The target is a VWFA domain-containing protein from Rubrivirga.

Target sequence: MSRRIPPVLLAFALLSGCYAVQASSDYYGIDTTLPGETVVFVIDVSGSMEGKQEGTLEDQARGVAAREAGDAVQNTVGGRVGRLLGGQVRGEATKLGGAKRELIPVIRGLDNSTLFTVQTFGDAHDFWRDTPVAAAGNNKSLAMTHVNALDANGGTPILAALERTFGVPGVTTVFLMTDGQPTDASADEIVQRSRQLNRGGVTLHTIGLGPDQDADFLRRLAEANGGTYVDRR

Starting minibinder: MTRREAFAEAIAEMRRAAERLSPGDREVYLRALDEYEGALPAVFPEEDDEGSEIVRRDRRFFVKAFFGFYDRFMRALA

In silico complex, binder last:
Amino acid sequence: MSRRIPPVLLAFALLSGCYAVQASSDYYGIDTTLPGETVVFVIDVSGSMEGKQEGTLEDQARGVAAREAGDAVQNTVGGRVGRLLGGQVRGEATKLGGAKRELIPVIRGLDNSTLFTVQTFGDAHDFWRDTPVAAAGNNKSLAMTHVNALDANGGTPILAALERTFGVPGVTTVFLMTDGQPTDASADEIVQRSRQLNRGGVTLHTIGLGPDQDADFLRRLAEANGGTYVDRR
Amino acid sequence: MTRREAFAEAIAEMRRAAERLSPGDREVYLRALDEYEGALPAVFPEEDDEGSEIVRRDRRFFVKAFFGFYDRFMRALA
């Protein structure tokens, strides 16, 4: 067994450890087992989600570790390949990296009776499954691999995303993971429109990512729709 | 050897190598390996559904996610 841990190993161990710790059913006061619910996880994959996730001391430590590990890979490998691989390692400390770390434990903790899907928005709007599926069998594993493979690019059409989200058949609960930087409507317009779209009393939770998130917008959006704002700056 | 069998063998080898990790890291990585293994029947079925775009799409995401995970795992062992 190695007598010391290289910086790359430490950085990865810190990042990976967050997924295991967050597998509980109590996510910031939100019961995430959600038996009998129909859940849509909405993930912002816009280009701003490549920004740094540095709101907490743990995030700042992860940022330092990921940058050091990425620099080490880049310097060791060299050239264009070294830059690409180093960039991938540094990407683990992004807002999208943070979103993945927050979401994976929630999916893992879903009750088997829960119906769910994953929606992304950025350059395109997409659903992992157009119709929610039971959180049983291989579906959790497939959703988690889908989430882990996401890349960030494109604009931030939050209003258009919510229009699609509230149209999901049977939806009862939504988790929106974003830095709250809409490009298709004002924050006030989105909050007002969300109430109009939400005729079925869907609970909308917001998870704000990054130090530059629009926390007031995300809090107002969640509160207007019976949900909780989680600050993950 | 089928693609499912090749991934299953890679996962088995990674499980054996995980014994070299610290106990805390080992638990985290073994759980992830269980989750990737659990997806194998769905992404590499013994018989593909006729025209199954869903399976092909899930396979693309699985392969991308798994190789990213493999890279992180190998760095954790080094």
């Amino acid at each position: 067994m190695s007598r010391r841990i290289p910086p790359v190993l430490l950085a990865f161990a810190l990042l990976s450890g967050c997924y295991a710790v967050q597998a509980s059913s109590d996510y910031y006061g939100i019961d995430t087992t959600l038996p009998g619910e129909t859940v849509v996880f909405v993930i912002d994959v816009s280009g701003s989600m490549e920004g740094k996730q540095e709101g907490t001391l743990e995030d700042q430590a992860r940022g330092v570790a990921a940058r050091e590990a990425g620099d080490a890979v880049q310097n060791t490998v060299g050239g264009r390949v070294g830059r690409l691989l180093g960039g991938q390692v540094r990407g683990e400390a992004t807002k999208l990296g943070g979103a993945k770390r927050e979401l994976i434990p929630v999916i893992r903790g879903l009750d088997n009776s829960t119906l769910f899907t994953v929606q992304t928005f950025g350059d395109a709007h997409d659903f992992w499954r157009d119709t929610p599926v039971a959180a049983a069998g291989n579906n959790k594993s497939l959703a988690m691999t889908h989430v882990n493979a996401l890349d960030a690019n494109g604009g931030t059409p939050i209003l258009a995303a919510l229009e699609r989200t509230f149209g999901v058949p049977g939806v009862t609960t939504v988790f929106l993971m974003t830095d709250g930087q809409p490009t298709d409507a004002s924050a006030d317009e989105i909050v007002q429109r969300s109430r109009q779209l939400n005729r079925g009393g869907v609970t909308l939770h917001t998870i704000g990512l990054g130090p530059d998130q629009d926390a007031d917008f995300l809090r107002r959006l969640a509160e207007a729709n019976g949900g909780t704002y989680v600050d993950r700056r | 050897m089928t693609r499912r069998e090749a991934f299953a063998e890679a996962i088995a080898e990674m499980r054996r190598a995980a014994e070299r990790l610290s106990p805390g890291d080992r638990e985290v990585y073994l759980r992830a390996l269980d989750e990737y293994e659990g997806a194998l029947p769905a992404v590499f079925p013994e018989e593909d559904d006729e025209g199954s775009e869903i399976v092909r799409r899930d396979r693309r995401f699985f392969v991308k996610a798994f190789f990213g995970f493999y890279d992180r795992f190998m760095r954790a062992l080094a």

All structures and binding outcomes here are computed predictions, and none has been measured.

## Candidate 1

Would the binder variant Val28Glu/Ile54Arg bind better or worse than the starting design?

Result: Worse, by prediction. Binder position 28, in helix 2, loses a faint touch on target Ala20. In helix 3, Ile54 only grazes target Arg129, whereas arginine lies against it, plausibly causing repulsion between positive charges. The start remains the working design.

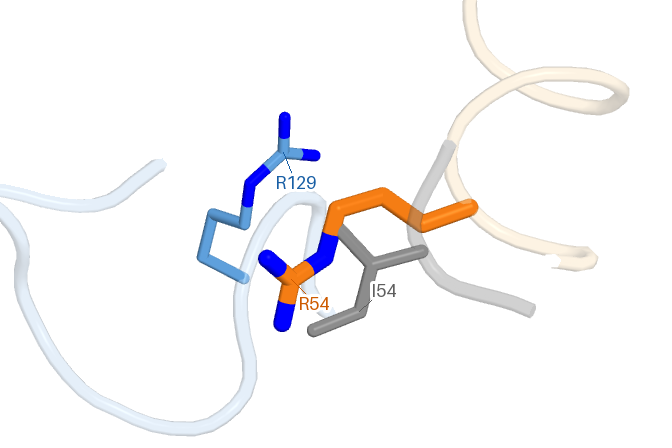
Ile54Arg beside target Arg129, with the old side chain gray, the new one orange and target residues blue. Only one of the repeated predictions is pictured each time, with dashes for its possible hydrogen bonds; the description keeps to bonds found in a majority of the models.

## Candidate 2

Does Ala42Gly/Ile54Arg help or harm binding?

Result: It is predicted to harm it. Removing the methyl group at position 42, in helix 2, loosens contact with target Asn138 and Leu142. Arg54 again meets target Arg129, and the binder shifts, drawing its Asp58 off Leu142. Either substitution could be responsible.

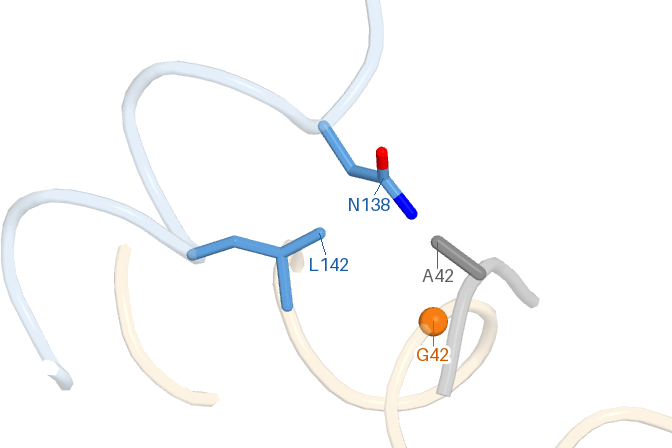
Ala42Gly with target Asn138 and Leu142.

## Candidate 3

Is Tyr29Leu/Val43Ile at least as good as the working design?

Result: No, predicted binding falls far short, and no reliable complex emerges. In helix 2, Tyr29 has no lasting target contact and Val43 just brushes target Leu142, so the contacts do not explain the loss.

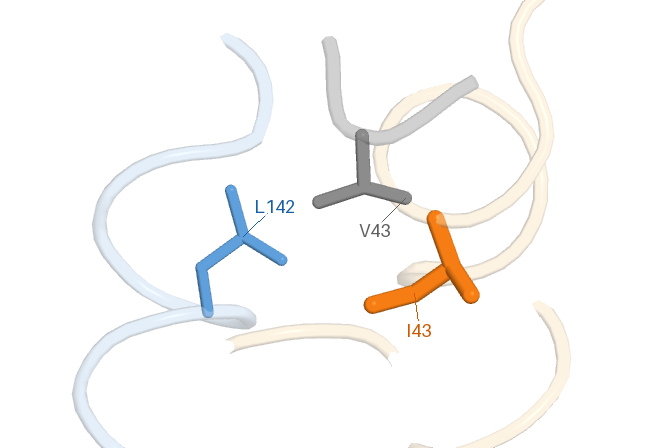
Val43Ile near target Leu142.

## Candidate 4

What is the verdict on Asp58His/Leu77Phe?

Result: Unfavourable, with much weaker predicted binding and an uncertain binder placement. Both sites are in helix 3. Leu77 has no stable target contact, but Asp58 hydrogen-bonds to target Trp128, forms a salt bridge with Arg129 and rests against Leu142. Histidine lacks the negative charge for that bridge, a likely cost.

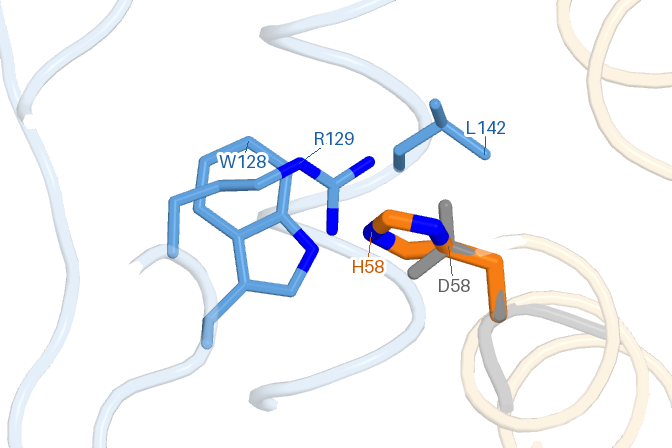
Asp58His overlaid on the earlier pose, with target Trp128, Arg129 and Leu142.

## Candidate 5

Does Phe61Tyr/Phe62Ile bind more tightly or more loosely than the working design?

Result: Far more loosely, as modelled, with no dependable pose. In helix 3, Phe61 lies against target His146 and Ala149, while Phe62 skims Thr145. Tyrosine's extra hydroxyl may fit poorly, or branched isoleucine may disturb the helix.

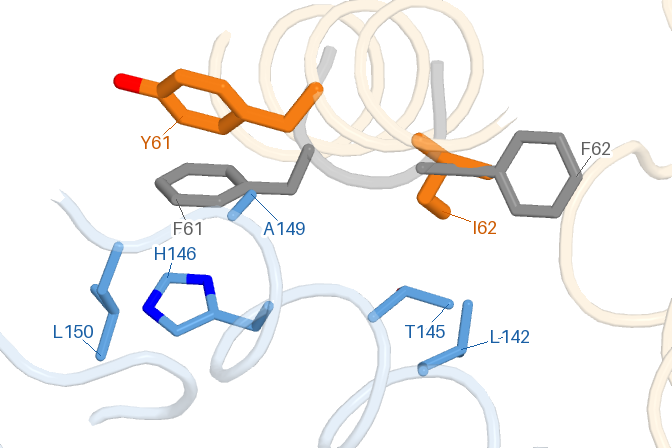
Phe61Tyr/Phe62Ile overlaid on the earlier pose, with target Leu142, Thr145, His146 and Ala149.

## Candidate 6

Would Tyr29Thr/Phe61Leu bind better or worse?

Result: Much worse, by prediction, and its position on the target is unresolved. Leucine removes the ring that meets target His146 and Ala149. However, both candidates replacing binder Tyr29 fare badly, so that residue might support the fold despite making no regular target contact.

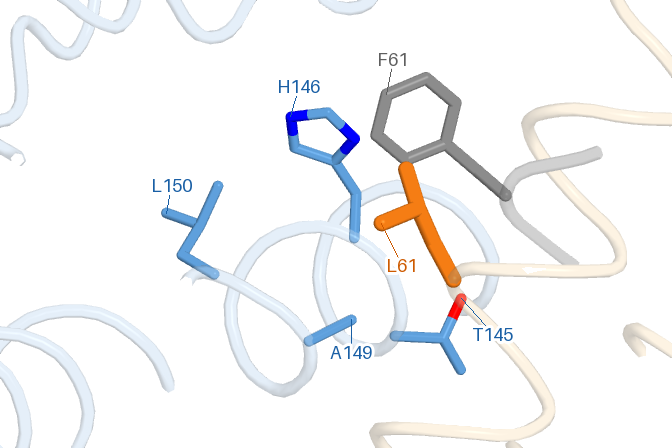
Phe61Leu with target Thr145, His146, Ala149 and Leu150.

## Candidate 7

Does Glu35Asp/Gly68Arg help or harm?

Result: It helps predicted binding, and the pair enters the working design. In helix 2, the shorter Asp35 keeps glutamate's salt bridge to target Arg108, backbone hydrogen bond to Ser141 and contact with Met144.

In helix 3, Gly68 has no lasting partner, whereas Arg68 forms a salt bridge with target Asp151 and hydrogen-bonds to the backbone of Asn148, Ala149 and Leu150. Carbonyls at a helix end suit a positive hydrogen-bond donor, which may outweigh the nearby target Lys100. Binder Gly38 also gains a backbone hydrogen bond to target Asn138. Arg68 is the likelier contributor, though it is not tested alone.

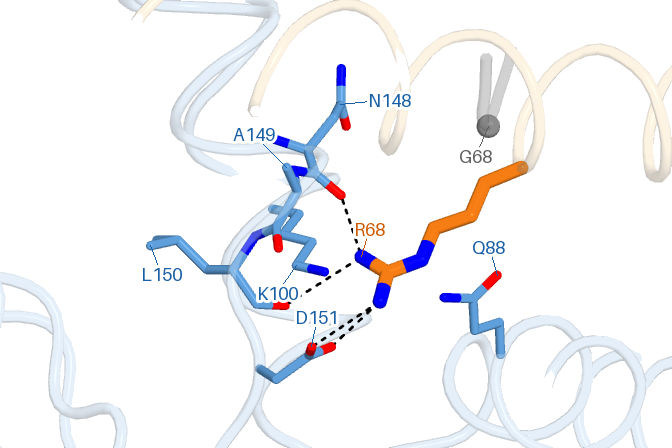
Gly68Arg with target Lys100, Asn148, Ala149, Leu150 and Asp151.

## Candidate 8

Is Val28Glu/Ala42Gly at least as good as the working design?

Result: Yes, it surpasses it in predicted binding and is carried forward. The contacts do not show why: position 28 stays unengaged, Gly42 loosens contact with target Asn138 and Leu142, and binder Arg68 loses its bond to target Asn148. Both substitutions lost earlier alongside Ile54Arg, which casts suspicion on that arginine, although the background has also changed.

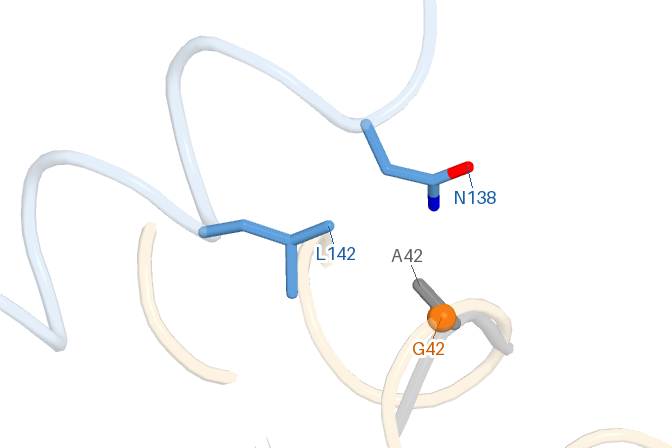
Ala42Gly with target Asn138 and Leu142, the old binder overlaid on the new pose.

## Candidate 9

What is the verdict on Pro41Leu/Leu77Glu?

Result: Strongly unfavourable for predicted binding, with no trustworthy pose. Pro41, in helix 2, only brushes target Asn138, and Leu77 has no persistent partner. Losing proline's backbone constraint or a hydrophobic side chain might alter the binder's shape, but the contacts cannot tell us.

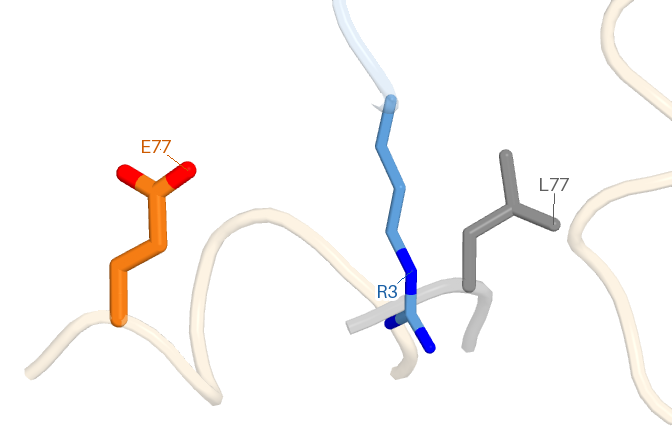
Leu77Glu overlaid on the earlier pose, with target Arg3.

## Candidate 10

Does Ala39Ser/Arg75Ser bind more tightly or more loosely?

Result: Far more loosely, according to the prediction. In helix 2, Ser39 trades alanine's close fit against target Ser141 for a hydrogen bond to its backbone. In helix 3, Ser75 loses arginine's salt bridge with target Glu92 and contact with Val89. Serine is short and uncharged, and the new bond probably cannot make up for that lost anchor.

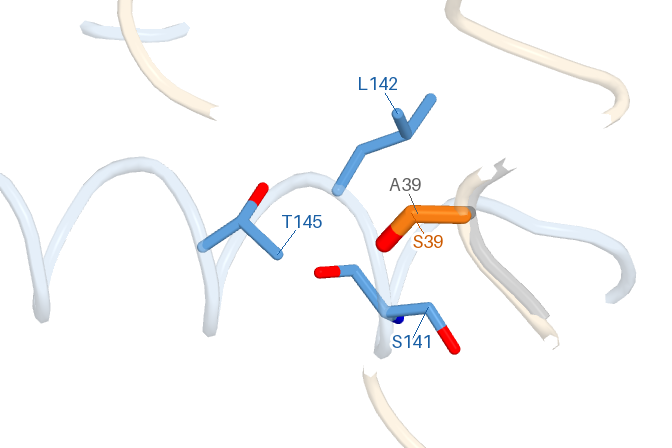
Ala39Ser with target Ser141, Leu142 and Thr145, the old binder overlaid on the new pose.

## Candidate 11

Would Val43Ala/Phe61Asn bind better or worse?

Result: Better, by prediction, so it becomes the working design. Ala43 grazes target Leu142 as valine does. Asn61 keeps phenylalanine's contacts with target His146 and Ala149, adds Thr145 and hydrogen-bonds to His146. Binder Arg68 regains its bond to target Asn148, while binder Phe62 leaves Thr145.

A compact amide may suit this partly polar patch better than bulkier tyrosine or nonpolar leucine, though each is tested with a second substitution.

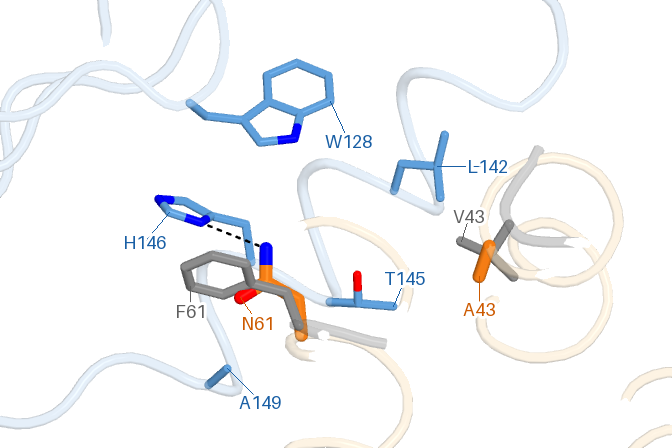
Val43Ala/Phe61Asn with target Leu142, Thr145, His146 and Ala149.

## Candidate 12

Does Glu46His/Ile54Arg help or harm?

Result: It greatly harms predicted binding, leaving the docking uncertain. Glu46 sits in a binder loop without a regular target partner. Arg54 would again bring positive charge near target Arg129, though that may not explain the whole loss.

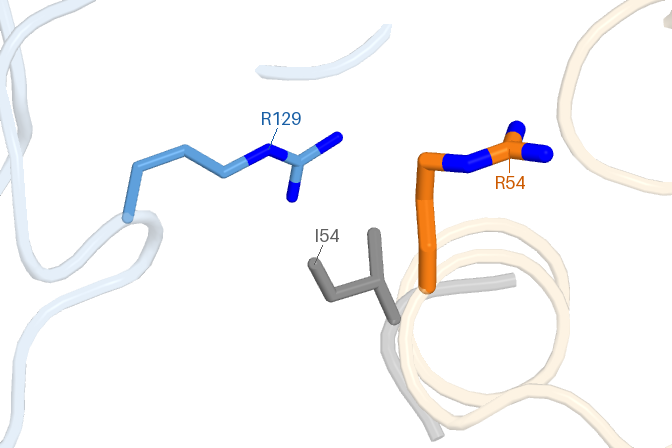
Ile54Arg overlaid on the earlier pose, with target Arg129.

## Candidate 13

Is Arg31Ile/Ile54Arg at least as good as the working design?

Result: No, its predicted binding falls short. In helix 2, Ile31 keeps contact with target Arg108 and removes a like-charge pairing, but loses target Tyr19. Meanwhile, Arg54 creates another such pairing with target Arg129.

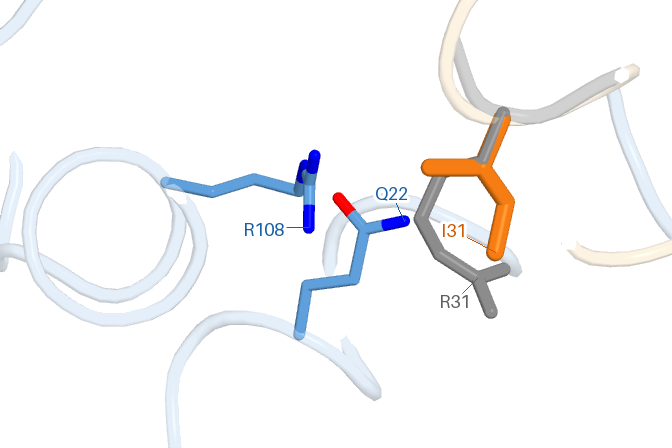
Arg31Ile with target Gln22 and Arg108, the old binder overlaid on the new pose.

## Candidate 14

What is the verdict on Ala10Val/Ile54Arg?

Result: Unfavourable, with much weaker expected binding and no settled pose. Ala10, in helix 1, makes no sustained target contact. Valine might strain that helix, adding to the suspected repulsion between binder Arg54 and target Arg129.

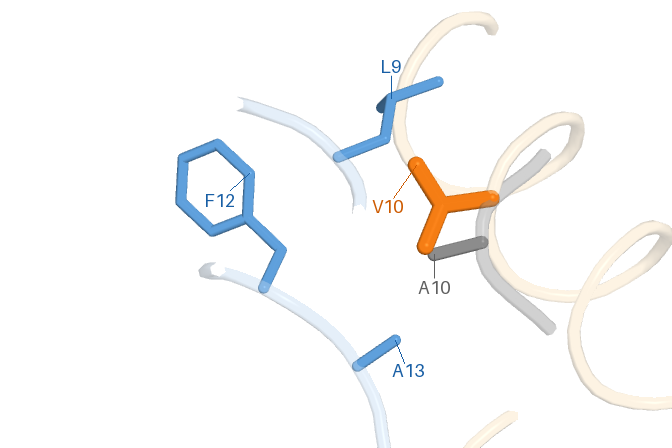
Ala10Val overlaid on the earlier pose, with target Leu9, Phe12 and Ala13.

## Candidate 15

Does Arg31Ile/Phe69Leu bind more tightly or more loosely?

Result: Neither; it is predicted to bind about as well, and the working design stays. Ile31 again keeps target Arg108 and loses Tyr19, while position 69, in helix 3, remains unengaged. As the binder shifts, its Tyr36 hydrogen-bonds to target Asn148 and its Ala39 meets Leu142. Ile31 thus appears tolerable, pointing to Arg54 as the liability in candidate 13.

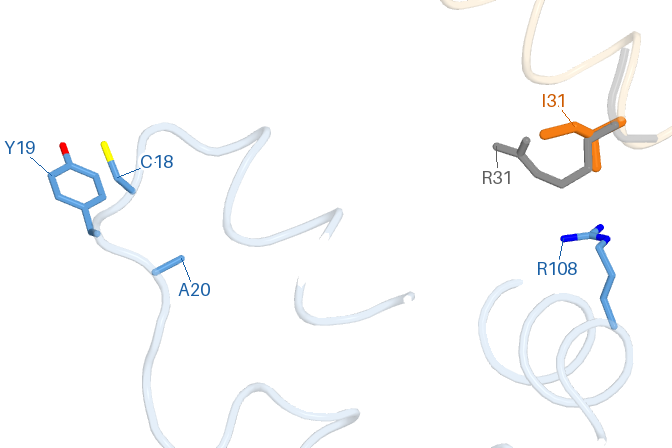
Arg31Ile with target Cys18, Tyr19, Ala20 and Arg108.

## What the predictions favour

The best design is candidate 11, carrying Val28Glu/Glu35Asp/Ala42Gly/Val43Ala/Phe61Asn/Gly68Arg. Its modelled interface is confident, and its predicted binding is far better than the start's.

Final sequence: MTRREAFAEAIAEMRRAAERLSPGDREEYLRALDDYEGALPGAFPEEDDEGSEIVRRDRRNFVKAFFRFYDRFMRALA

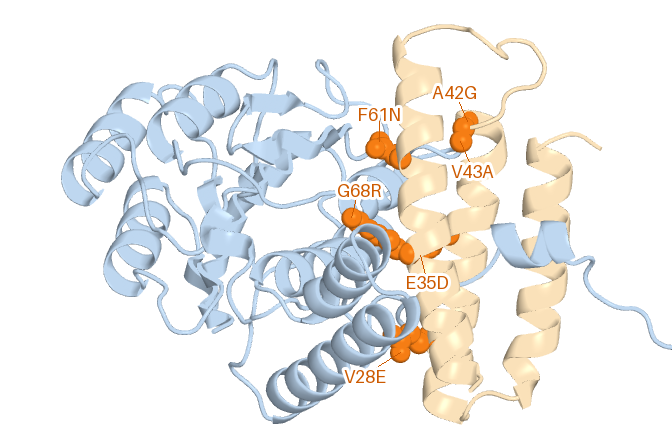
The final complex, with the target pale blue, the binder pale orange and changed side chains as orange spheres.

The predictions favour complementary charges around the target helix spanning Ser141 to Ala149. Acidic binder residues at 35 and 58 meet target Arg108 and Arg129. Basic ones pair with target acids: Arg57 with Asp126, Lys64 and Arg68 with Asp151, and Arg75 with Glu92.

Along that helix, binder Tyr36 and the small Ala39 and Ala65 supply close contacts. A compact hydrogen-bonding residue at 61 appears to suit target His146, and a long donor at 68 reaches the helix-end backbone. Small residues are accommodated at 42 and 43.

The clearest thing to avoid is arginine at binder position 54, beside target Arg129, since every candidate carrying it loses ground. Removing the charge at 58 or 75, or replacing Tyr29, Pro41 or Leu77, also looks risky, though that evidence comes only from paired substitutions.